The target is the bacterial nitrogen regulatory protein P-II.

Target sequence: MAEMQMVLIVCDAGVTARVTEIINEAGAPGYTVLHDATGKGESGPRENTPIWPGLNSVILCAVPADCVPNIREGLDALRKQRSARHLPLKMFVWALEEAH

Starting antibody Fv, with heavy (HC) and light (LC) chains each numbered sequentially: VH: QVQLVQSGAEVKKPGSSVKVSCKASGGNLEFRRTGWVRQAPGQGLEWVGSVLAFTGKANYARKFQGRVTITADKSSNIAYMELTSLRFEDTAVYYCARQERFGTPESPFRVYFAMAVWGQGTTVTVSS VL: QSALTQPPSASGSPGQSVTISCTGTYNDIRKFGNISWYQQHAGKVPKLMIFEARYRISGVPDRFSGSKSGNTASLTVSGLQAEDEADYYCSSYDRANRPYVFGGGTKLTVL

This is the structural model for those sequences.
């Protein structure tokens, strides 16, 4: 049985389409997008400011574990693009137990 | 609707290099792997390698490691395959092909891939 | 060495059924996956017919069927027609490492 992982990606709404392309190429069977997410980043005394004036997207996908390195590779490439270099883009991964 | 159009036939001498191009229209190459497959006269299909234009990362068949470079330019929508130190045995038709993803209702958590769109092929002849 | 073995040829008369095999030669059966079949008429480009061993691409006649059992995939052409005369290739793909592997091909002759 392939080990399943949950991948959660929080990104600027403007890169949502590129993120979904990345996870699809890596072999994600599907995903759910929560549009229009708001939030606040904490890093020292700074707040989530007008430099992120738009909204975030939250993308959830359950994937086989062997897809995760390729998702990470694609997100790393996205982070290097000038148009995305300073935008929110975070990836969280955890193991899934089979439900039911 | 995606079409792949390849550069024209090449005649090359042993020891030289060839660079074949593959331009996509009706869709882009950025988030789909472009593969290269060759076929020597009277022989079968042989995978050479592939690239994902978005990452710039390529994968090569072991047989071609060190002699082949596969690249893609996402802004022009063109993929390239360059083969160096040409030998007579490199005489072949070289195809580019675009990978597509497939799913089925019976396997909602599984995704499959295959080369669904093919270029017309580029004949490379290595002769003295 | 090729990881996928096909018979070099197969033949049948019009209306008959012909089966072409594709056998993985790896010790690790996990490397025998995501099997596809391609048809290539003489002088033409390859055409994807079947993905994941048994699912037909849209527009492929239902007389082309595929199956897989263990380390062997099979392509069956029933109701054989003259236009089915072509070379047939199986392939496998490993999405984690991104290589394709092709079988050696089978020349199908319609007698």
């Amino acid at each position: 049985m392939a080990e399943m992982q949950m991948v959660l990606i929080v990104c600027d709404a403007g890169v949502t389409a590129r993120v979904t392309e990345i996870i699809n190429e890596a072999g994600a069977p599907g995903y759910t997008v929560l549009h229009d997410a708001t939030g606040k980043g904490e890093s020292g005394p700074r707040e989530n400011t007008p430099i992120w004036p738009g909204l975030n997207s939250v993308i959830l996908c359950a994937v086989p574990a062997d897809c995760v390195p390729n998702i990470r590779e694609g997100l790393d490439a996205l982070r290097k693009q000038r148009s995305a270099r300073h935008l929110p883009l975070k990836m969280f991964v955890w193991a899934l137990e089979e439900a039911h | 609707q995606v079409q792949l159009v390849q550069s024209g036939a090449e005649v090359k001498k042993p020891g030289s290099s060839v660079k074949v191009s593959c331009k996509a229209s009706g869709g882009n190459l950025e988030f789909r792997r472009t593969g290269w497959v060759r076929q020597a006269p009277g022989q079968g299909l042989e995978w050479v390698g592939s690239v994902l234009a978005f990452t710039g990362k390529a994968n090569y068949a072991r047989k071609f490691q060190g002699r082949v470079t596969i690249t893609a330019d996402k802004s022009s929508n063109i993929a390239y395959m360059e083969l160096t130190s040409l030998r007579f045995e490199d005489t072949a038709v070289y195809y580019c092909a675009r990978q597509e993803r497939f799913g089925t209702p019976e396997s909602p958590f599984r995704v499959y891939f295959a080369m669904a769109v093919w270029g017309q092929g580029t004949t490379v002849t290595v002769s003295s | 060495q090729s990881a996928l073995t096909q018979p070099p040829s197969a033949s049948g008369s019009p209306g008959q059924s012909v089966t072409i095999s594709c056998t993985g030669t790896y010790n690790d059966i996990r490397k025998f996956g995501n099997i596809s079949w391609y048809q290539q008429h003489a002088g033409k480009v390859p055409k994807l017919m079947i993905f994941e061993a048994r699912y037909r691409i849209s527009g492929v006649p239902d007389r082309f069927s595929g199956s897989k059992s263990g380390n062997t995939a099979s392509l069956t052409v029933s109701g054989l027609q003259a236009e089915d005369e072509a070379d047939y290739y199986c392939s496998s793909y490993d999405r984690a490492n991104r290589p394709y592997v092709f079988g050696g091909g089978t020349k199908l002759t319609v007698l």

All the structures and binding effects here are computed predictions rather than measurements.

HC p.Arg33Lys + HC p.Thr55Met + HC p.Phe109Ile + LC p.Arg98Tyr, applied to the starting design, yields a much looser predicted binder. In the start, which serves as the reference, both arginines form salt bridges with target Glu25, while HC Thr55 and Phe109 rest on target Ala77 and Pro29. The mutant has no reliable modelled pose. Disrupted charge pairing at target Glu25 is a reasonable suspect, since lysine is shorter and tyrosine is neutral.

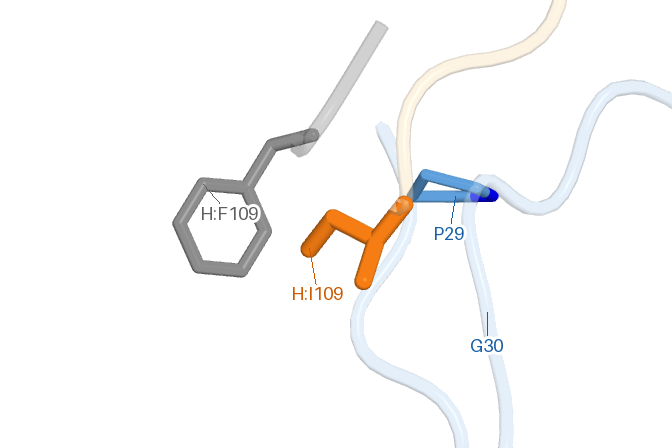
HC p.Phe109Ile is overlaid on the reference pose near target Pro29 and Gly30, with the old side chain gray, the new one orange and target residues blue. Throughout, dashed lines are the polar contacts of just the one model drawn; the text counts only contacts that most of the models share.

Under HC p.Phe113Tyr, predicted affinity moves downward. The original ring lies against target Gly27, where the lack of a side chain allows a close approach to the backbone. Tyrosine adds only a hydroxyl, which may be hard to fit or costly to bury there, though the mutant cannot be placed well enough to tell.

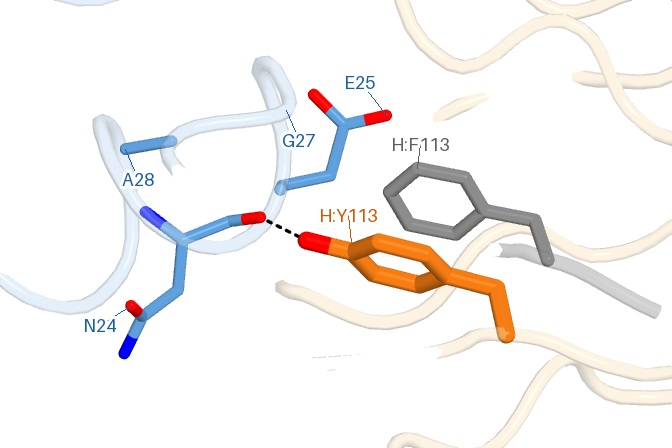
HC p.Phe113Tyr is shown with target Asn24, Glu25, Gly27 and Ala28.

With HC p.Phe113Ile in place, the binder is predicted to bind far worse. Again no dependable pose emerges. Isoleucine is hydrophobic but branched and shorter, so together with the tyrosine result this suggests that target Gly27 suits a flat, nonpolar ring.

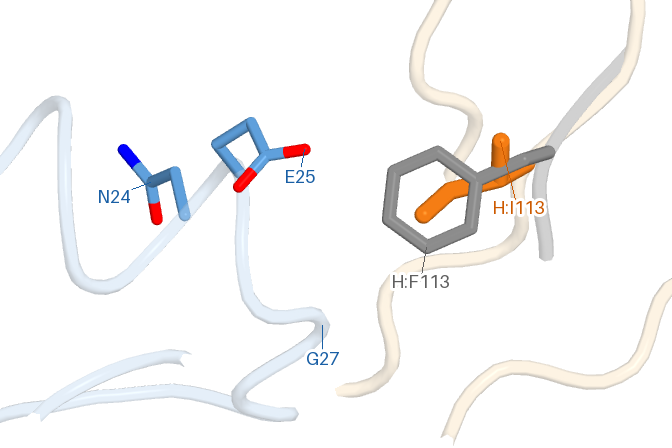
HC p.Phe113Ile is shown with target Asn24, Glu25 and Gly27.

HC p.Phe54Arg + HC p.Thr55Glu + HC p.Arg101Met + HC p.Phe109Ser underperforms the reference by a wide predicted margin. HC Phe54 normally nestles among target Ile22, Gly74, Ala77, Leu78 and Gln81, and HC Arg101 hydrogen-bonds to the backbone of target Asn24 and Ala28. The new contacts are uncertain. Putting two charges on a mostly nonpolar patch could hurt, as could losing the arginine's donors or the ring over target Pro29.

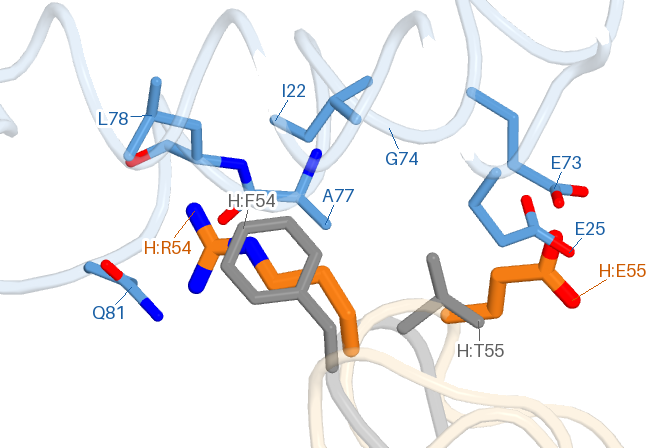
HC p.Phe54Arg + HC p.Thr55Glu is overlaid on the reference pose near target Ile22, Ala77 and Leu78.

HC p.Glu30Tyr + HC p.Arg32Asn + HC p.Pro108Tyr + LC p.Arg98Asn is expected to lower affinity sharply. HC Glu30 and Pro108 only graze the target, but HC Arg32 and LC Arg98 pair with target Glu21 and Glu25. Short, neutral asparagines cannot replace those salt bridges, which may explain the drop, although there is no trustworthy pose to check.

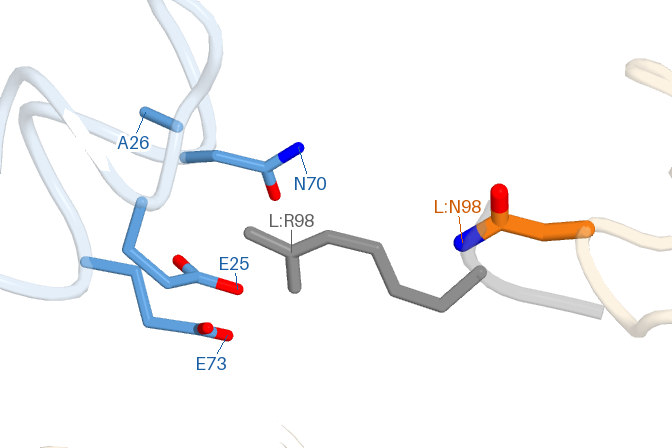
LC p.Arg98Asn is overlaid on the reference pose near target Glu25, Asn70 and Glu73.

HC p.Phe31Tyr + HC p.Arg32Pro + HC p.Pro108Met yields a far looser binder in the prediction. In the reference, HC Phe31 leans on target Arg18 and Glu21, beside the salt bridge from HC Arg32. Proline removes that charge and could distort CDR-H1, but the mutant's geometry is unresolved and its other substitutions may contribute.

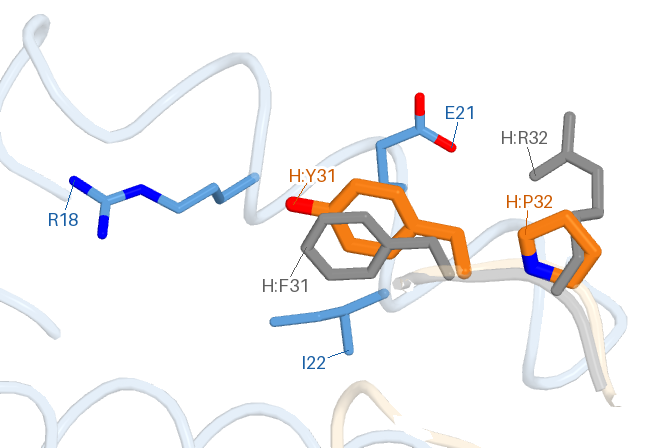
HC p.Phe31Tyr + HC p.Arg32Pro is overlaid on the reference pose near target Arg18, Glu21 and Ile22.

Under HC p.Gly103Gln, computed affinity moves upward. The glycine in CDR-H3 makes no lasting target contact, whereas glutamine lies against target Pro29 and hydrogen-bonds to its backbone. A flexible side chain tipped with an amide seems well suited to reaching this target loop. This mutant becomes the reference.

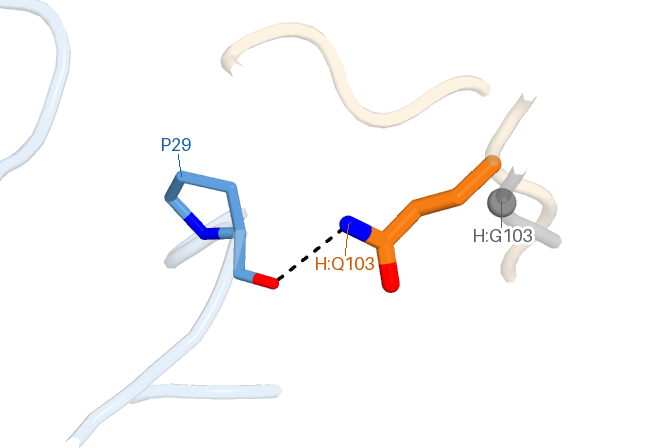
HC p.Gly103Gln is shown with target Pro29.

With HC p.Leu29Ile + HC p.Phe109Asn + LC p.Arg95Ile in place, the binder is predicted to bind better, and all three carry forward. HC position 29 has no stable contact either way, and HC position 109 only brushes the target before and after. LC Ile95 keeps a backbone hydrogen bond to target Asn70 but gives up the salt bridge to target Asp66 and the contact with target Cys67. HC Phe31 also leaves target Arg18. These contacts do not explain the gain.

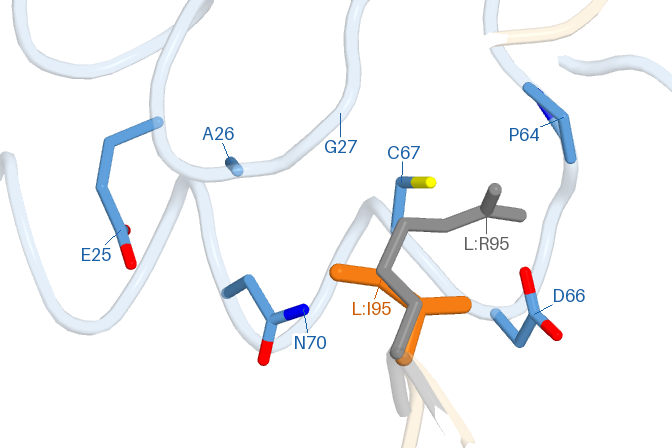
LC p.Arg95Ile is shown with target Asp66, Cys67 and Asn70.

HC p.Pro108Val + HC p.Phe113Leu + LC p.Ile95Val falls far below the new reference in predicted binding. LC Val95 retains the bond to target Asn70, but HC Val108 and Leu113 lose touch with target Pro29 and Gly27. HC Gln103 also releases target Pro29, and HC Arg101 loses its bond to target Ala28. The CDR-H3 grip on this loop appears to loosen, despite new salt bridges from HC Arg101 to target Glu21 and LC Arg98 to target Glu73.

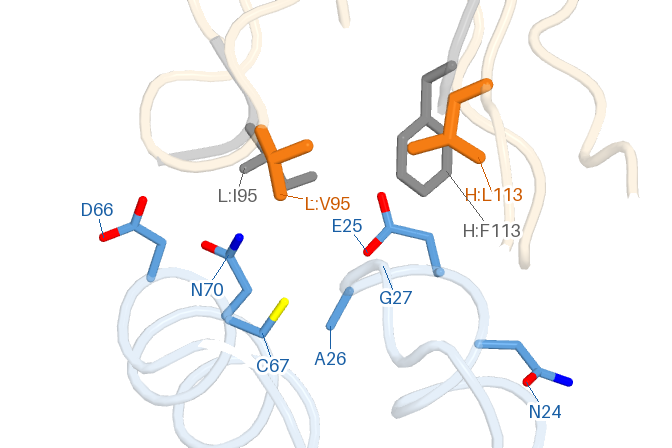
LC p.Ile95Val + HC p.Phe113Leu is shown with target Gly27, Asp66 and Asn70.

LC p.Tyr55His is expected to leave affinity about the same. Neither residue at this CDR-L2 position engages the target consistently, which fits a neutral result. The reference keeps its tyrosine.

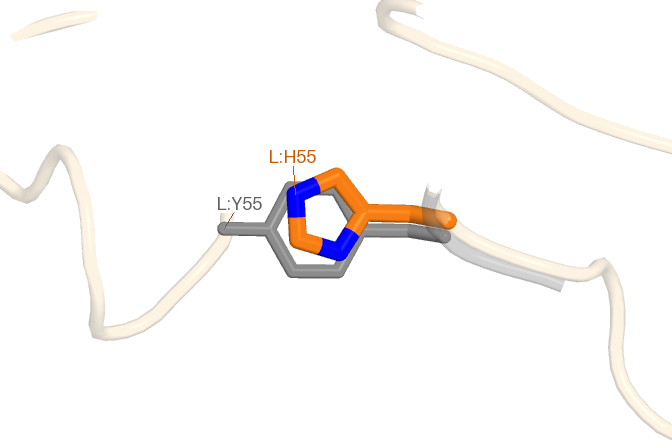
LC p.Tyr55His is shown with no target residue near enough to draw.

HC p.Phe31Tyr + HC p.Phe54Gly + LC p.Ile95Leu + LC p.Arg98Gly yields a much weaker predicted binder. No convincing pose is found. The glycines delete both the ring that covers the patch around target Leu78 and an arginine paired with target Glu25. Those look costlier than the milder swaps beside target Glu21 and Asn70, though nothing here separates them.

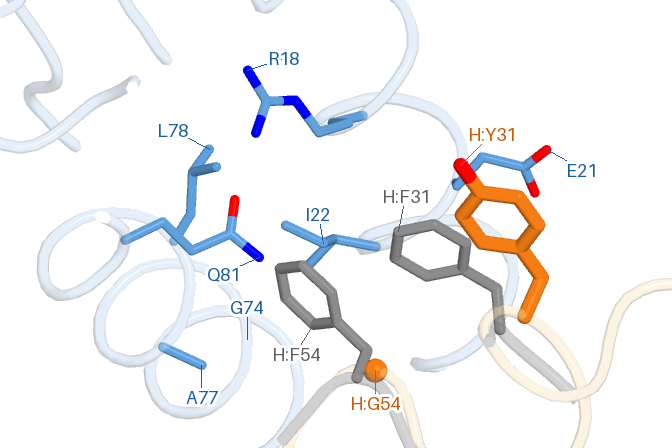
HC p.Phe31Tyr + HC p.Phe54Gly is overlaid on the reference pose near target Glu21, Ile22 and Leu78.

Under HC p.Arg110Tyr + HC p.Met115Leu + LC p.Ile29Pro + LC p.Arg30Lys, modelled affinity rises, and this mutant takes over as the reference. HC Arg110 only skims target Pro29, whereas HC Tyr110 settles against target Pro64, and aromatic rings often pair well with proline. The other three positions have no persistent target contact before or after. The tyrosine offers the visible explanation, but the others could help by shaping the binder's loops.

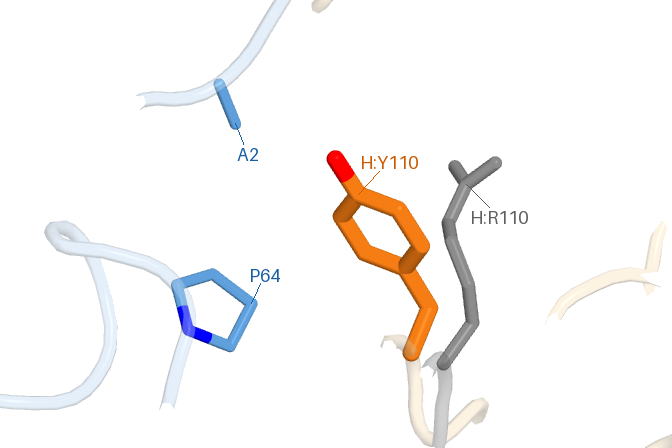
HC p.Arg110Tyr is shown with target Ala2 and Pro64.

With HC p.Leu52Asn + HC p.Thr55Ser + HC p.Pro108Met + HC p.Val111Ile in place, predicted binding is far worse. In the reference, HC Leu52 meets target Glu25, HC Thr55 meets target Ala77, and HC Val111 fits against target Gly27 and Pro29. Less nonpolar surface in CDR-H2 and more bulk in CDR-H3 might both spoil the fit, but the mutant's placement is too uncertain to say.

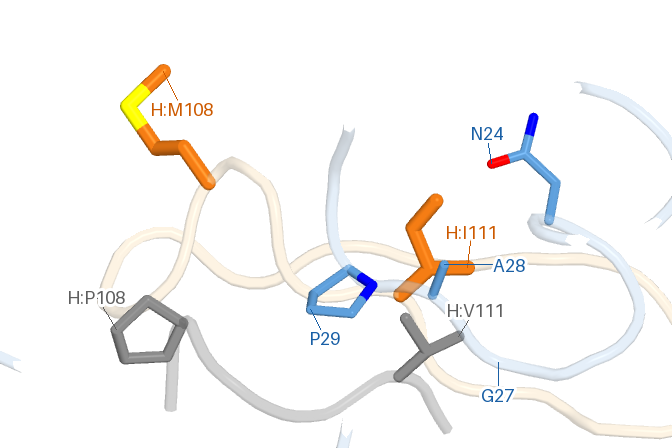
HC p.Val111Ile + HC p.Pro108Met is overlaid on the reference pose near target Gly27 and Pro29.

HC p.Arg32Leu + HC p.Arg101Ser + HC p.Phe113Tyr + LC p.Ile95Phe is computed to underperform the reference badly. It removes the charge facing target Glu21, shortens the side chain that reaches the backbone of target Asn24 and Ala28, and adds bulk near target Asn70. There is no reliable pose, and only the tyrosine has been shown to be unfavorable alone, in the starting design.

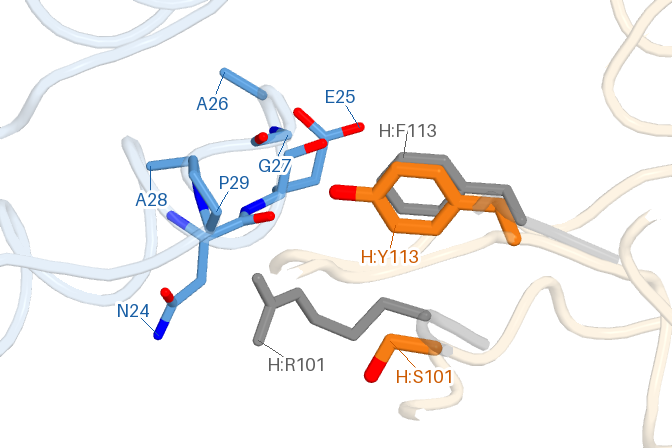
HC p.Phe113Tyr + HC p.Arg101Ser is overlaid on the reference pose near target Asn24, Gly27 and Ala28.

HC p.Val111Met is expected to lower affinity. Methionine keeps valine's contacts with target Gly27 and Pro29 and adds target Ala28, while LC Ala96 picks up target Asp66. However, HC Arg101 loses its hydrogen bonds to the backbone of target Asn24 and Ala28. The longer side chain probably crowds the arginine out, so added packing comes at the price of a neighbor's polar interactions.

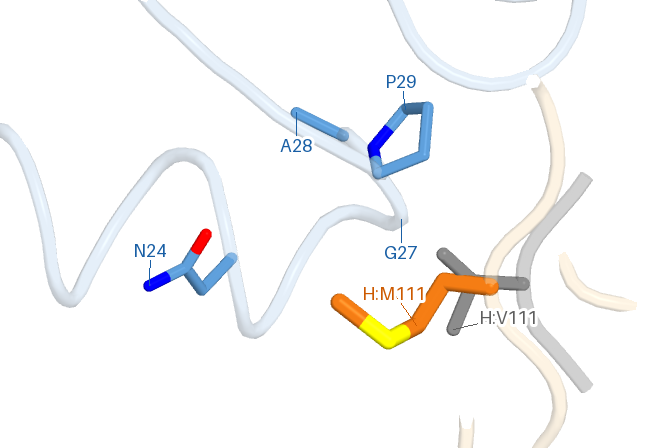
HC p.Val111Met is shown with target Asn24, Gly27, Ala28 and Pro29.

HC p.Leu52Arg + HC p.Arg101Ala + HC p.Pro108Phe + LC p.Arg98Leu yields a far looser modelled binder. Alanine cannot supply the side-chain hydrogen bonds of HC Arg101, nor leucine the polar links from LC Arg98 to target Glu25 and Asn70. Adding an arginine at HC position 52, near target Glu25, apparently does not compensate, though the new contacts cannot be established.

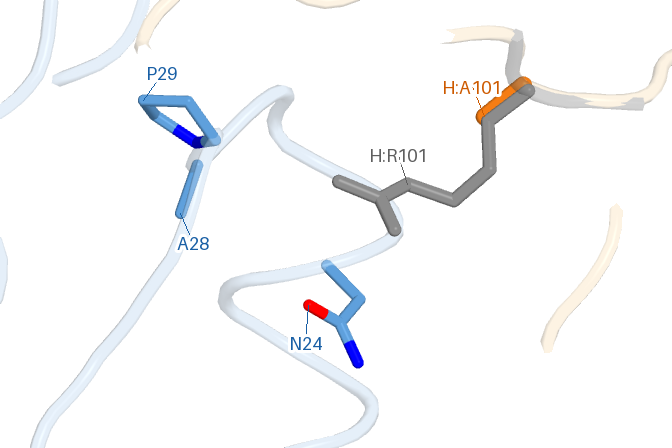
HC p.Arg101Ala is overlaid on the reference pose near target Asn24, Ala28 and Pro29.

Under HC p.Gln103Ile + HC p.Asn109Asp + LC p.Ile95Arg + LC p.Asn97Thr, predicted affinity falls. LC Arg95 regains its salt bridge to target Asp66 and contact with target Cys67, and LC Arg98 adds a bridge to target Glu73. HC position 109 stays against target Met4, and LC position 97 remains unengaged. HC Ile103 still touches target Pro29 but loses the hydrogen bond. That loss may matter, as may the new charges; extra salt bridges do not guarantee a better prediction.

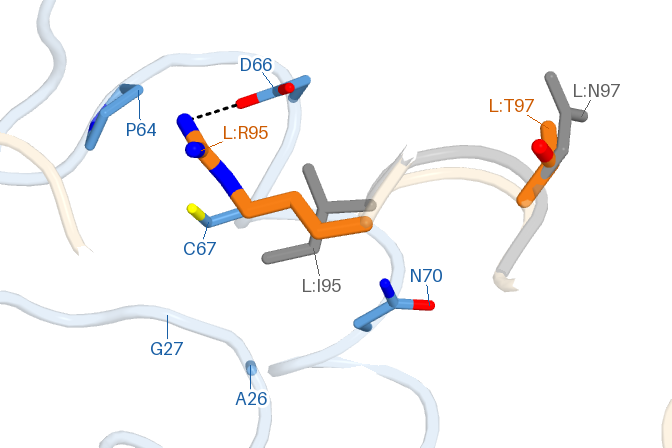
LC p.Ile95Arg + LC p.Asn97Thr is shown with target Asp66, Cys67 and Asn70.

The best design overall is the standing reference, carrying HC p.Leu29Ile + HC p.Gly103Gln + HC p.Phe109Asn + HC p.Arg110Tyr + HC p.Met115Leu + LC p.Ile29Pro + LC p.Arg30Lys + LC p.Arg95Ile. Its predicted binding is far better than the start's, with moderate confidence in the modelled interface.

Final sequence: VH: QVQLVQSGAEVKKPGSSVKVSCKASGGNIEFRRTGWVRQAPGQGLEWVGSVLAFTGKANYARKFQGRVTITADKSSNIAYMELTSLRFEDTAVYYCARQERFQTPESPNYVYFALAVWGQGTTVTVSS VL: QSALTQPPSASGSPGQSVTISCTGTYNDPKKFGNISWYQQHAGKVPKLMIFEARYRISGVPDRFSGSKSGNTASLTVSGLQAEDEADYYCSSYDIANRPYVFGGGTKLTVL

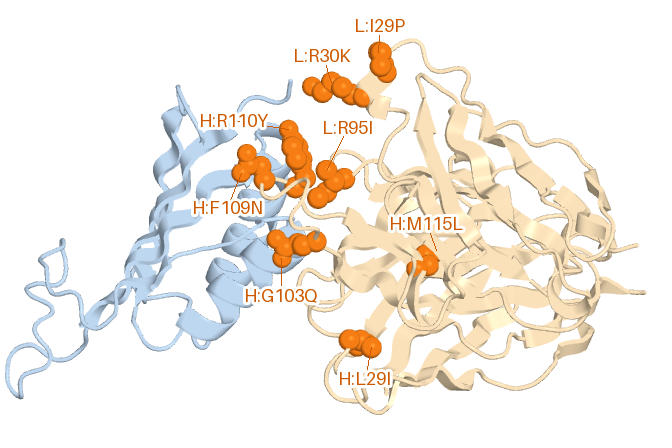
The final complex shows the target in pale blue, the binder in pale orange and side chains that differ from the start as orange spheres.

Against this target, the predictions favor positive charge facing the acidic helix residues: HC Arg32 at target Glu21, HC Arg33 and LC Arg98 at target Glu25, and HC Lys57 at target Glu73. They also favor nonpolar packing from HC Phe31, Leu52 and Thr55, with HC Phe54 on the patch around target Leu78. These preferences rest on modelled contacts and combined substitutions, so their individual weights are unknown.

The clearest preferences lie along the target loop from Gly27 to Pro29: a plain aromatic ring at HC position 113, a compact valine at HC 111, and a hydrogen-bonding glutamine at HC 103, with room for HC Arg101 to reach the target backbone. HC Asn109, HC Tyr110 and LC Ile95 are favored as members of their substitution sets. The predictions argue against stripping the arginines that face target Glu21 and Glu25, replacing the rings of HC Phe54 or Phe113, or adding bulk that displaces hydrogen bonds to the target backbone.